# Variants of a minibinder against an ISL3 family transposase

The target is an ISL3 family transposase from Pseudomonadota.

Target sequence: MTDFTLPLDITSLEITAQSIDSKGNITFTVVSTCSDTTCHNCGKLATKVYGSTPPRTIQHTSILDRKVYLQIRPVRYECEHCGSTTSELYDWCERNAKVTKALEEYIMRNLINSTIEDVSKKMKISYKTVASVVDREVSS

Starting binder sequence: SFLKEKKKILEEAKKALNEGESPKKVVGKLIVAYLSLRDKAKTEKEKEEVQEKLEILIDAYYSGNDEAMYKALKELFQ

Predicted structure:
């Protein structure tokens, strides 16, 4: 059997497991292919792994109208320059976001001709989550 | 009115850019402002304008390219 990566369009992730629940939602267990991050405190490269974290579940764009979730255990790093610890900074998901950047973009494009309520109902994403995407674009 | 609010939004964006705000931040604020402006669009022509400009802004924002963002802003400011 030839291993292959499903088209998540996130090149820094590898899928290690997948499951489908009784409602047809898909969860991919993923690991980052990165071995470093940028320190949030000093901006220098942090490469030393520091401790484990609980898994995060982040919603990604759907596949065949099925909701898709990514489950990842964030790696924390110790910055050997300044001593701060920092979680890996993903280029595919804003810090503390519950949705990927790709899903955020999809939501914003649907808002061009639809209200937050319409997008929430159509995409089956909570009103709060859709509103938080709009708020994030303002409050940077 | 639609036209008055649009002028205000664009003037505030120009001011922000001149005061040194990044193009990404200015484009992001414009996207949110144009979502609100949509509520004031009464004619089909006004609605089409808002949708067209939103698409231009959103394309630029998610391109990650500062040159594309400046180009989009220039198009809106004229």
């Amino acid at each position: 059997m030839t291993d292959f990566t499903l088209p998540l369009d996130i090149t820094s992730l590898e899928i290690t497991a997948q499951s489908i629940d009784s409602k047809g939602n898909i969860t991919f267990t993923v690991v980052s292919t990165c071995s470093d991050t940028t320190c949030h405190n000093c901006g220098k490269l942090a490469t030393k792994v520091y401790g484990s974290t609980p898994p995060r579940t982040i919603q990604h764009t759907s596949i065949l109208d099925r909701k898709v979730y990514l489950q990842i255990r964030p790696v924390r790093y110790e910055c050997e320059h300044c001593g701060s610890t920092t979680s890996e900074l993903y280029d595919w998901c804003e810090r503390n976001a519950k949705v990927t950047k790709a899903l955020e973009e999809y939501i914003m494009r649907n808002l061009i001709n639809s209200t937050i309520e319409d997008v929430s109902k159509k995409m089956k994403i909570s009103y709060k989550t859709v509103a938080s995407v709009v708020d994030r674009e303002v409050s940077s | 009115s639609f036209l008055k609010e649009k002028k205000k939004i664009l003037e505030e964006a120009k001011k922000a850019l001149n005061e040194g705000e990044s193009p990404k931040k200015v484009v992001g604020k414009l996207i949110v402002a144009y979502l609100s402006l949509r509520d004031k669009a009464k004619t089909e022509k006004e609605k089409e304008e808002v949708q067209e400009k939103l698409e231009i802004l959103i394309d630029a924002y998610y391109s990650g390219n500062d040159e594309a963002m400046y180009k989009a802003l220039k198009e809106l400011f004229q």

All structures and binding outcomes described here were computed, not measured.

## 1. R38K and Y61G

With R38K and Y61G, the binder was predicted to bind far worse than the starting design, the initial template, and could not be placed reliably. In the template, Arg38 on helix 2 hydrogen-bonded to the backbone of target Leu111, Ile112 and Ser114, while Tyr61 on helix 3 packed against and hydrogen-bonded to target Glu137. Lysine remains a donor, whereas glycine offers no side chain and tends to destabilize helices.

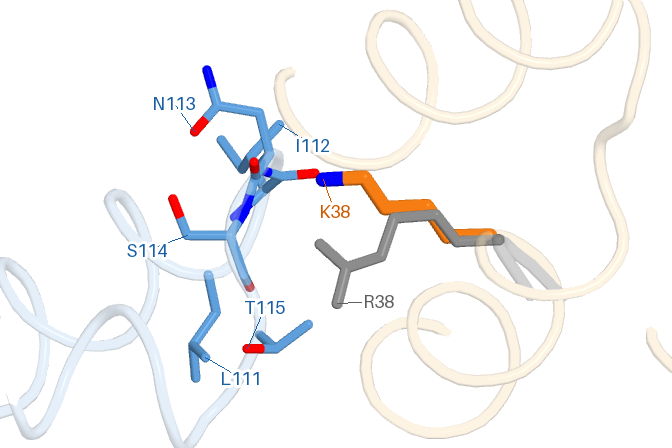
R38K, overlaid on the template pose near target Leu111 to Thr115, with the old side chain gray, the new one orange and target residues blue. Throughout, dashed lines are the polar contacts of just the one model drawn; the text goes by what most predictions agree on, which may be fewer bonds.

## 2. Q51L and Y62K

Combining Q51L with Y62K gave a much poorer predicted binder, with no dependable pose. On binder helix 3, Gln51 had rested against target Ile112 and Asn113, and Tyr62 had covered target Glu105 and Met108 while hydrogen-bonding to Glu137. A flexible lysine may be a poor substitute for that ring, although Q51L could also have contributed.

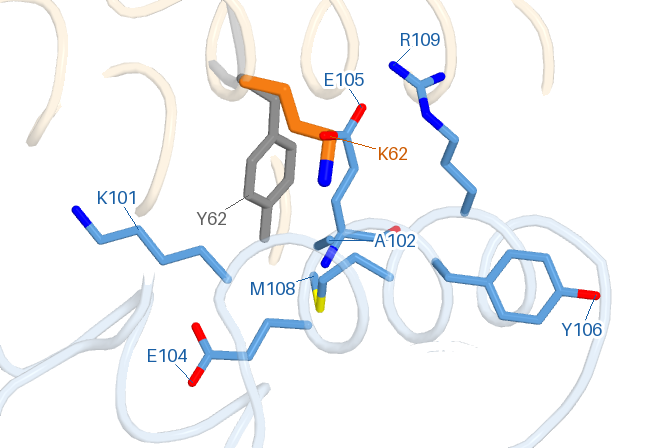
Y62K, overlaid on the template pose near target Glu105, Met108 and Arg109.

## 3. L35I and Y61D

L35I with Y61D was predicted to diminish binding sharply, and the binding mode became uncertain. Leu35, on binder helix 2, had packed against target Leu111. Isoleucine altered its shape, while aspartate at position 61 probably brought a repulsive charge toward target Glu137.

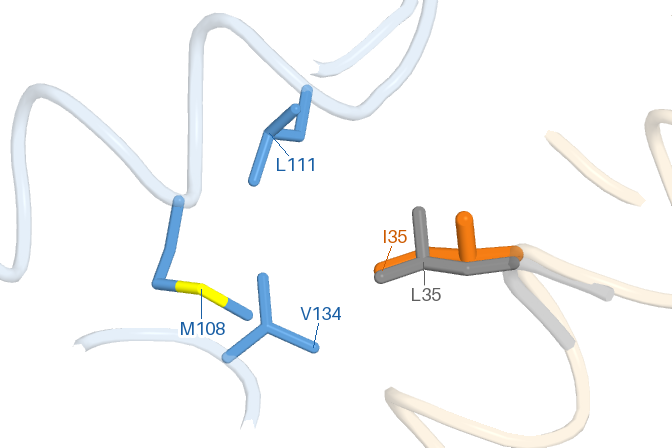
L35I, overlaid on the template pose near target Met108, Leu111 and Val134.

## 4. L54N and Y61F

The predicted effect of L54N and Y61F was negative. Asn54 on binder helix 3 still met target Ile112, but a polar amide presumably suited that hydrocarbon surface less than leucine had. Phe61 kept its packing against target Glu137 but, lacking a hydroxyl, lost the hydrogen bond.

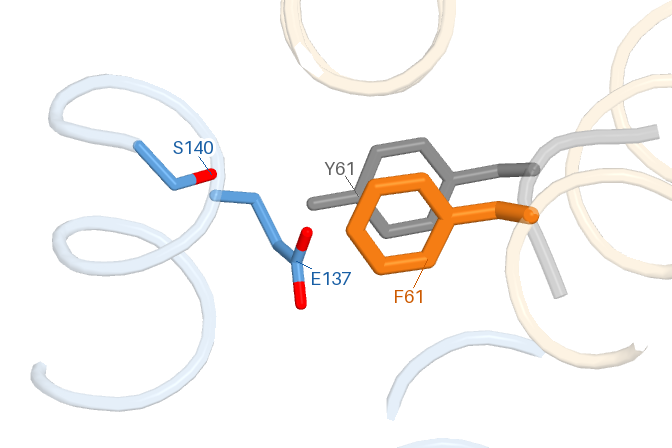
Y61F beside target Glu137 and Ser140.

## 5. L35S and I58V

The variant carrying L35S and I58V was inferior by the score. The small, polar Ser35 only grazed target Leu111, a plausible cost. Val58 on helix 3 preserved isoleucine's packing against target Arg109 and Ile112. Elsewhere, binder Lys29 gained packing with target Val138, and Arg38 with Ile112 and Asn113, but binder Tyr62 lost its hydrogen bond to Glu137.

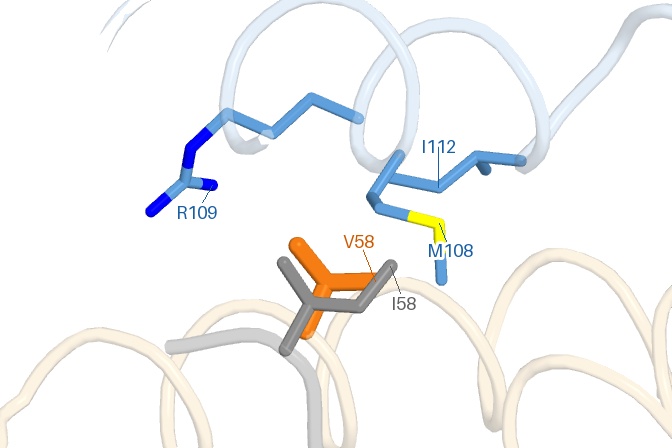
I58V beside target Met108, Arg109 and Ile112.

## 6. L54F and Y62R

L54F and Y62R together were predicted to bind much worse, and no credible complex emerged. The larger phenylalanine may have crowded target Ile112. Arginine, like lysine before it, may have failed to replace the ring of binder Tyr62 against target Glu105 and Met108.

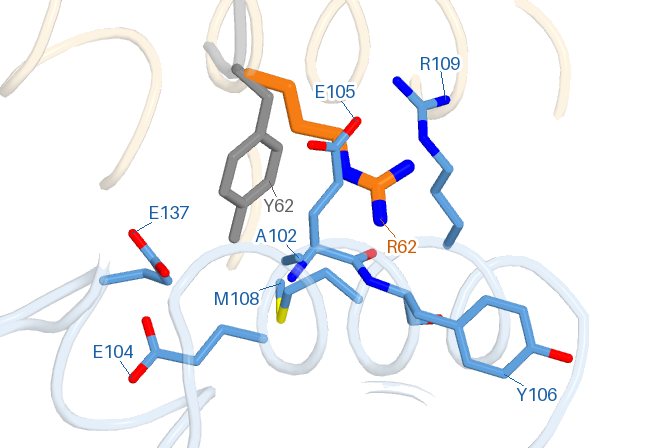
Y62R, overlaid on the template pose near target Glu105, Met108, Arg109 and Glu137.

## 7. I58Q and D59E

For I58Q with D59E, the predicted effect was strongly negative, leaving the pose unresolved. Binder Ile58 had packed against target Arg109 and Ile112, and its neighbor Asp59 had formed a salt bridge with Arg109. Glutamate kept the charge with a longer reach, so placing polar glutamine against Ile112 seemed the likelier problem.

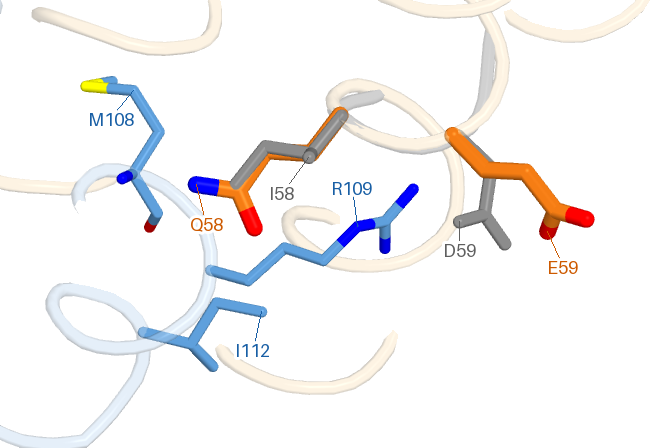
I58Q and D59E, overlaid on the template pose near target Met108, Arg109 and Ile112.

## 8. R38K and I58V

Pairing R38K with I58V produced a better predicted binder, which became the template. Lys38 kept the hydrogen bonds to the backbone of target Leu111, Ile112 and Ser114, and Val58 kept the packing against Arg109 and Ile112. Binder Ile31 now reached target Met108, and Val32 reached Glu137, although Tyr62 lost its hydrogen bond to Glu137.

The smaller side chains may have let helix 2 settle more snugly. Their tolerance here suggested that Y61G and L35S had been the liabilities in variants 1 and 5.

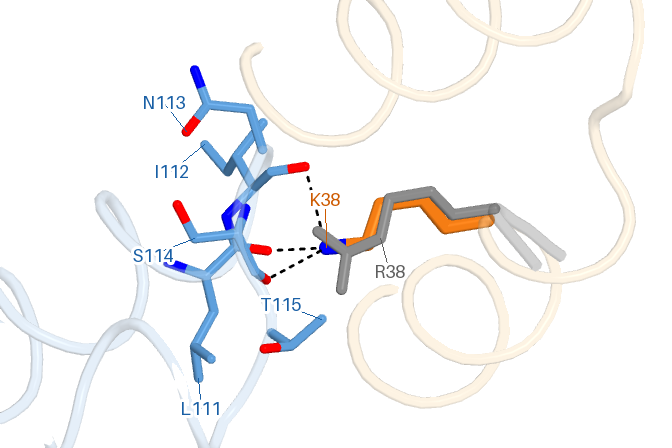
R38K beside target Leu111 to Thr115.

## 9. L54W and Y62S

L54W and Y62S made the design far inferior by the score, without a trustworthy pose. Tryptophan may have been too bulky against target Ile112, and serine too short to cover target Glu105 and Met108. Replacing binder Tyr62 had again coincided with an uncertain complex, though always alongside another mutation.

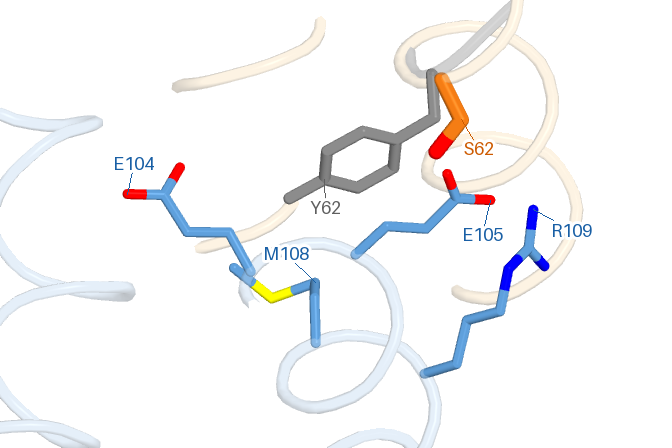
Y62S, overlaid on the template pose near target Glu104, Glu105, Met108 and Arg109.

## 10. L35I and K38I

The L35I and K38I variant was predicted to bind worse than the template. Ile35 still packed against target Leu111, but Ile38 merely brushed Ile112, and binder Ile31 lost contact with target Met108. An isoleucine side chain cannot donate hydrogen bonds, so losing those from Lys38 to the target backbone was the most evident explanation.

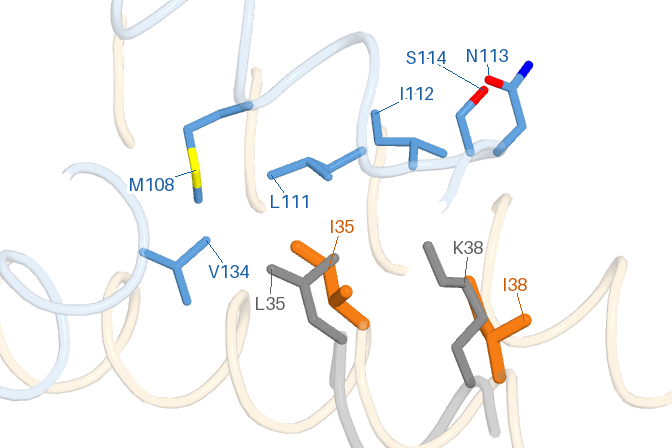
K38I and L35I beside target Met108, Leu111 to Ser114 and Val134.

## 11. K24E and I31V

K24E and I31V, both on helix 2, were predicted to diminish binding. Lys24 had only skimmed target Glu94, while Ile31 had packed against target Met108, and neither replacement made a stable contact. The pose shifted, separating binder Val32 from target Val134 and binder Gln51 from Ile112. Shortening residue 31 may have removed a hydrophobic support, and the charge reversal near Glu94 may also have mattered.

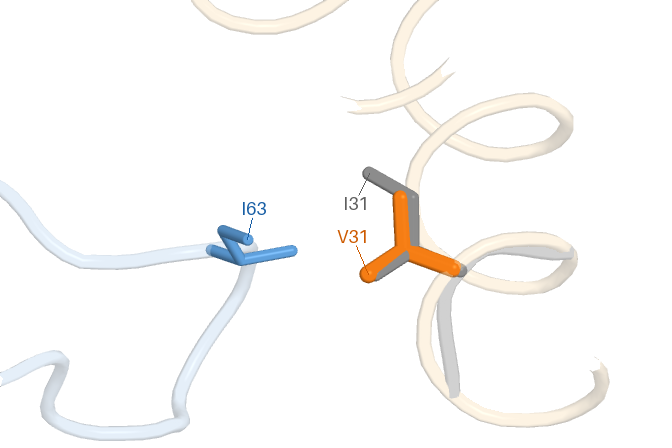
I31V, with the old binder overlaid on the new pose and target Ile63 shown.

## 12. V58I and Y61F

Introducing V58I and Y61F yielded a poorer predicted binder. Ile58 added target Met108 to its contacts with Arg109 and Ile112, while binder Ile31 lost Met108, perhaps through competition for space. Binder Tyr62 regained its hydrogen bond to target Glu137, but Phe61 could only pack there. As in variant 4, the result was consistent with Glu137 favoring a polar partner at position 61.

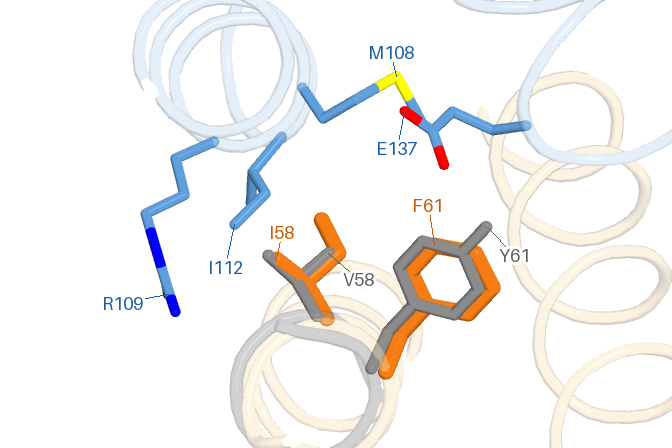
V58I and Y61F beside target Met108, Arg109, Ile112 and Glu137.

## 13. K24R and K38R

The predicted effect of K24R with K38R was strongly negative. Yet Arg24 remained in marginal contact with target Glu94, and Arg38 hydrogen-bonded to the same target backbone positions as lysine had. The contacts did not explain the decline.

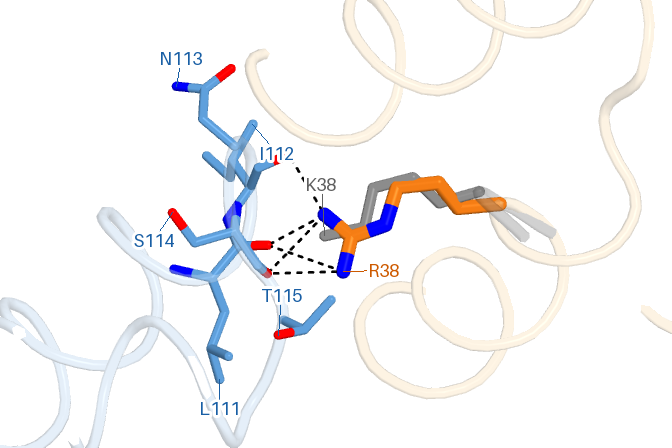
K38R beside target Leu111 to Thr115.

## 14. D39E and Y61K

D39E and Y61K were predicted to boost binding, and both were carried into the template. Residue 39, on helix 2, had no lasting target contact before or after. Lys61 exchanged tyrosine's hydrogen bond and packing for a salt bridge with target Glu137, and binder Tyr62 recovered its hydrogen bond to that glutamate. Charge complementarity was the probable benefit, in keeping with the setbacks involving glycine, aspartate and phenylalanine here, although D39E was not tested separately.

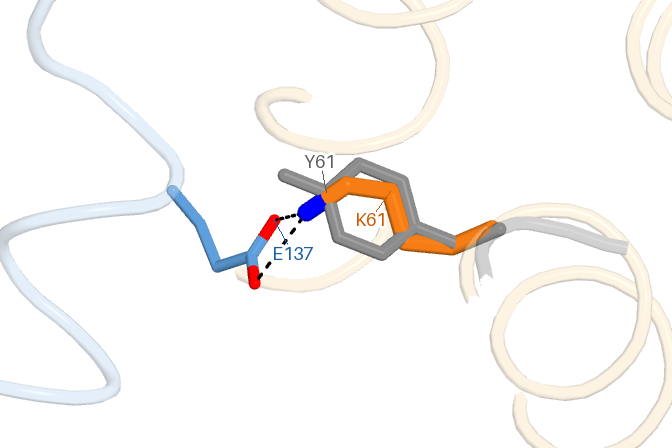
Y61K beside target Glu137.

## 15. Q51I and E55Q

The variant with Q51I and E55Q was superior by the score and became the next template. By this stage, binder Gln51 had only glancing contact with target Ile112 and Asn113, whereas Ile51 packed against both. Farther along helix 3, Glu55 had packed against Ile112, but Gln55 only lightly touched it and Arg109. Added hydrophobic packing could explain the gain, though removing a charge beside Ile112 might also have helped.

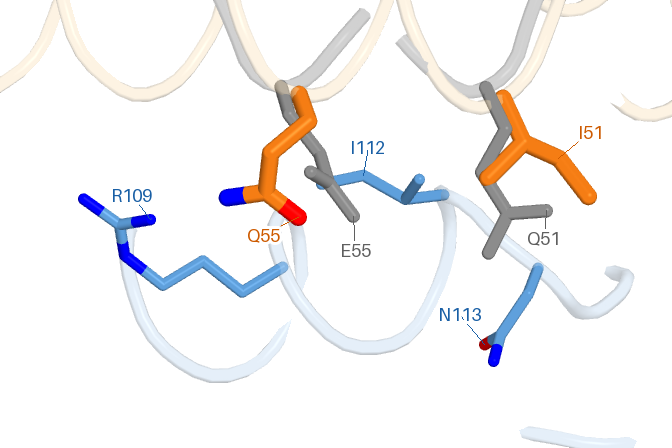
Q51I and E55Q beside target Arg109, Ile112 and Asn113.

## 16. K38E and E39A

With K38E and E39A, the binder was predicted to bind worse. Glu38 hydrogen-bonded to the backbone of target Asn113 instead of Leu111, Ile112 and Ser114. Ala39 gave up the faint contact Glu39 now had with target Thr115, and binder Leu35 lost its packing against target Val134. Backbone carbonyls at the end of a helix generally favor a positive donor, which probably made glutamate a poor match.

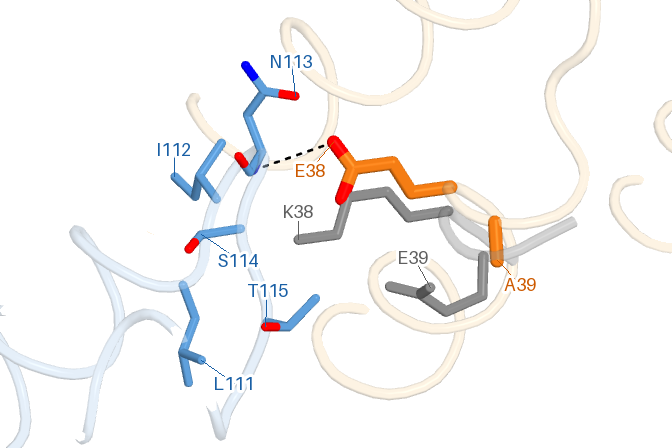
K38E and E39A beside target Leu111 to Thr115.

## Final design and the target's preferences

Variant 15 was the best design overall, carrying R38K, D39E, Q51I, E55Q, I58V and Y61K. It was a far better predicted binder than the starting design, and its interface was modelled with confidence.

Final binder sequence: SFLKEKKKILEEAKKALNEGESPKKVVGKLIVAYLSLKEKAKTEKEKEEVIEKLQILVDAKYSGNDEAMYKALKELFQ

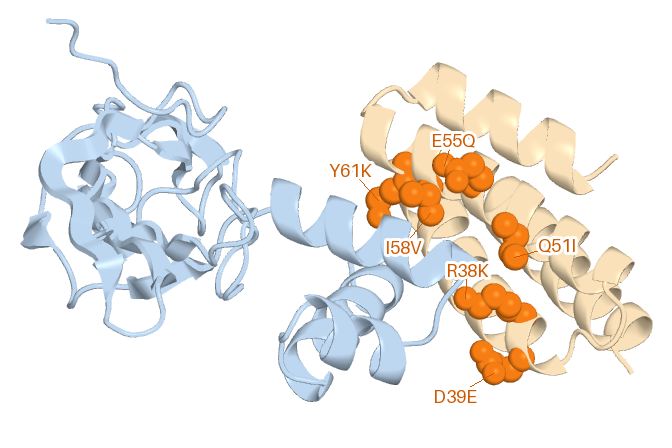
The final complex, with the target pale blue, the binder pale orange and side chains that differ from the start as orange spheres.

The predictions favored hydrophobic side chains of moderate size across the center of the interface. On binder helix 2, Ile31 met target Met108, Val32 met Val134 and Val138, and Leu35 met Leu111 and Val134. On helix 3, Ile51, Leu54 and Val58 surrounded target Ile112, with Val58 also reaching Met108 and Arg109.

Around this core, they favored matched polar partners on the binder: Lys38 for the target backbone at Leu111, Ile112 and Ser114, Asp59 for Arg109, and Lys61 for Glu137. Binder Tyr62 supplied both a ring for Glu105 and Met108 and a hydroxyl for Glu137.

Because mutations came in pairs, individual penalties remain inferred. The predictions argued against shortening binder residue 31, placing polar residues at 35, 54 or 58, and putting large aromatics at 54. They also disfavored nonpolar or acidic residues at 38, glycine, aspartate or phenylalanine at 61, and each replacement tried for Tyr62.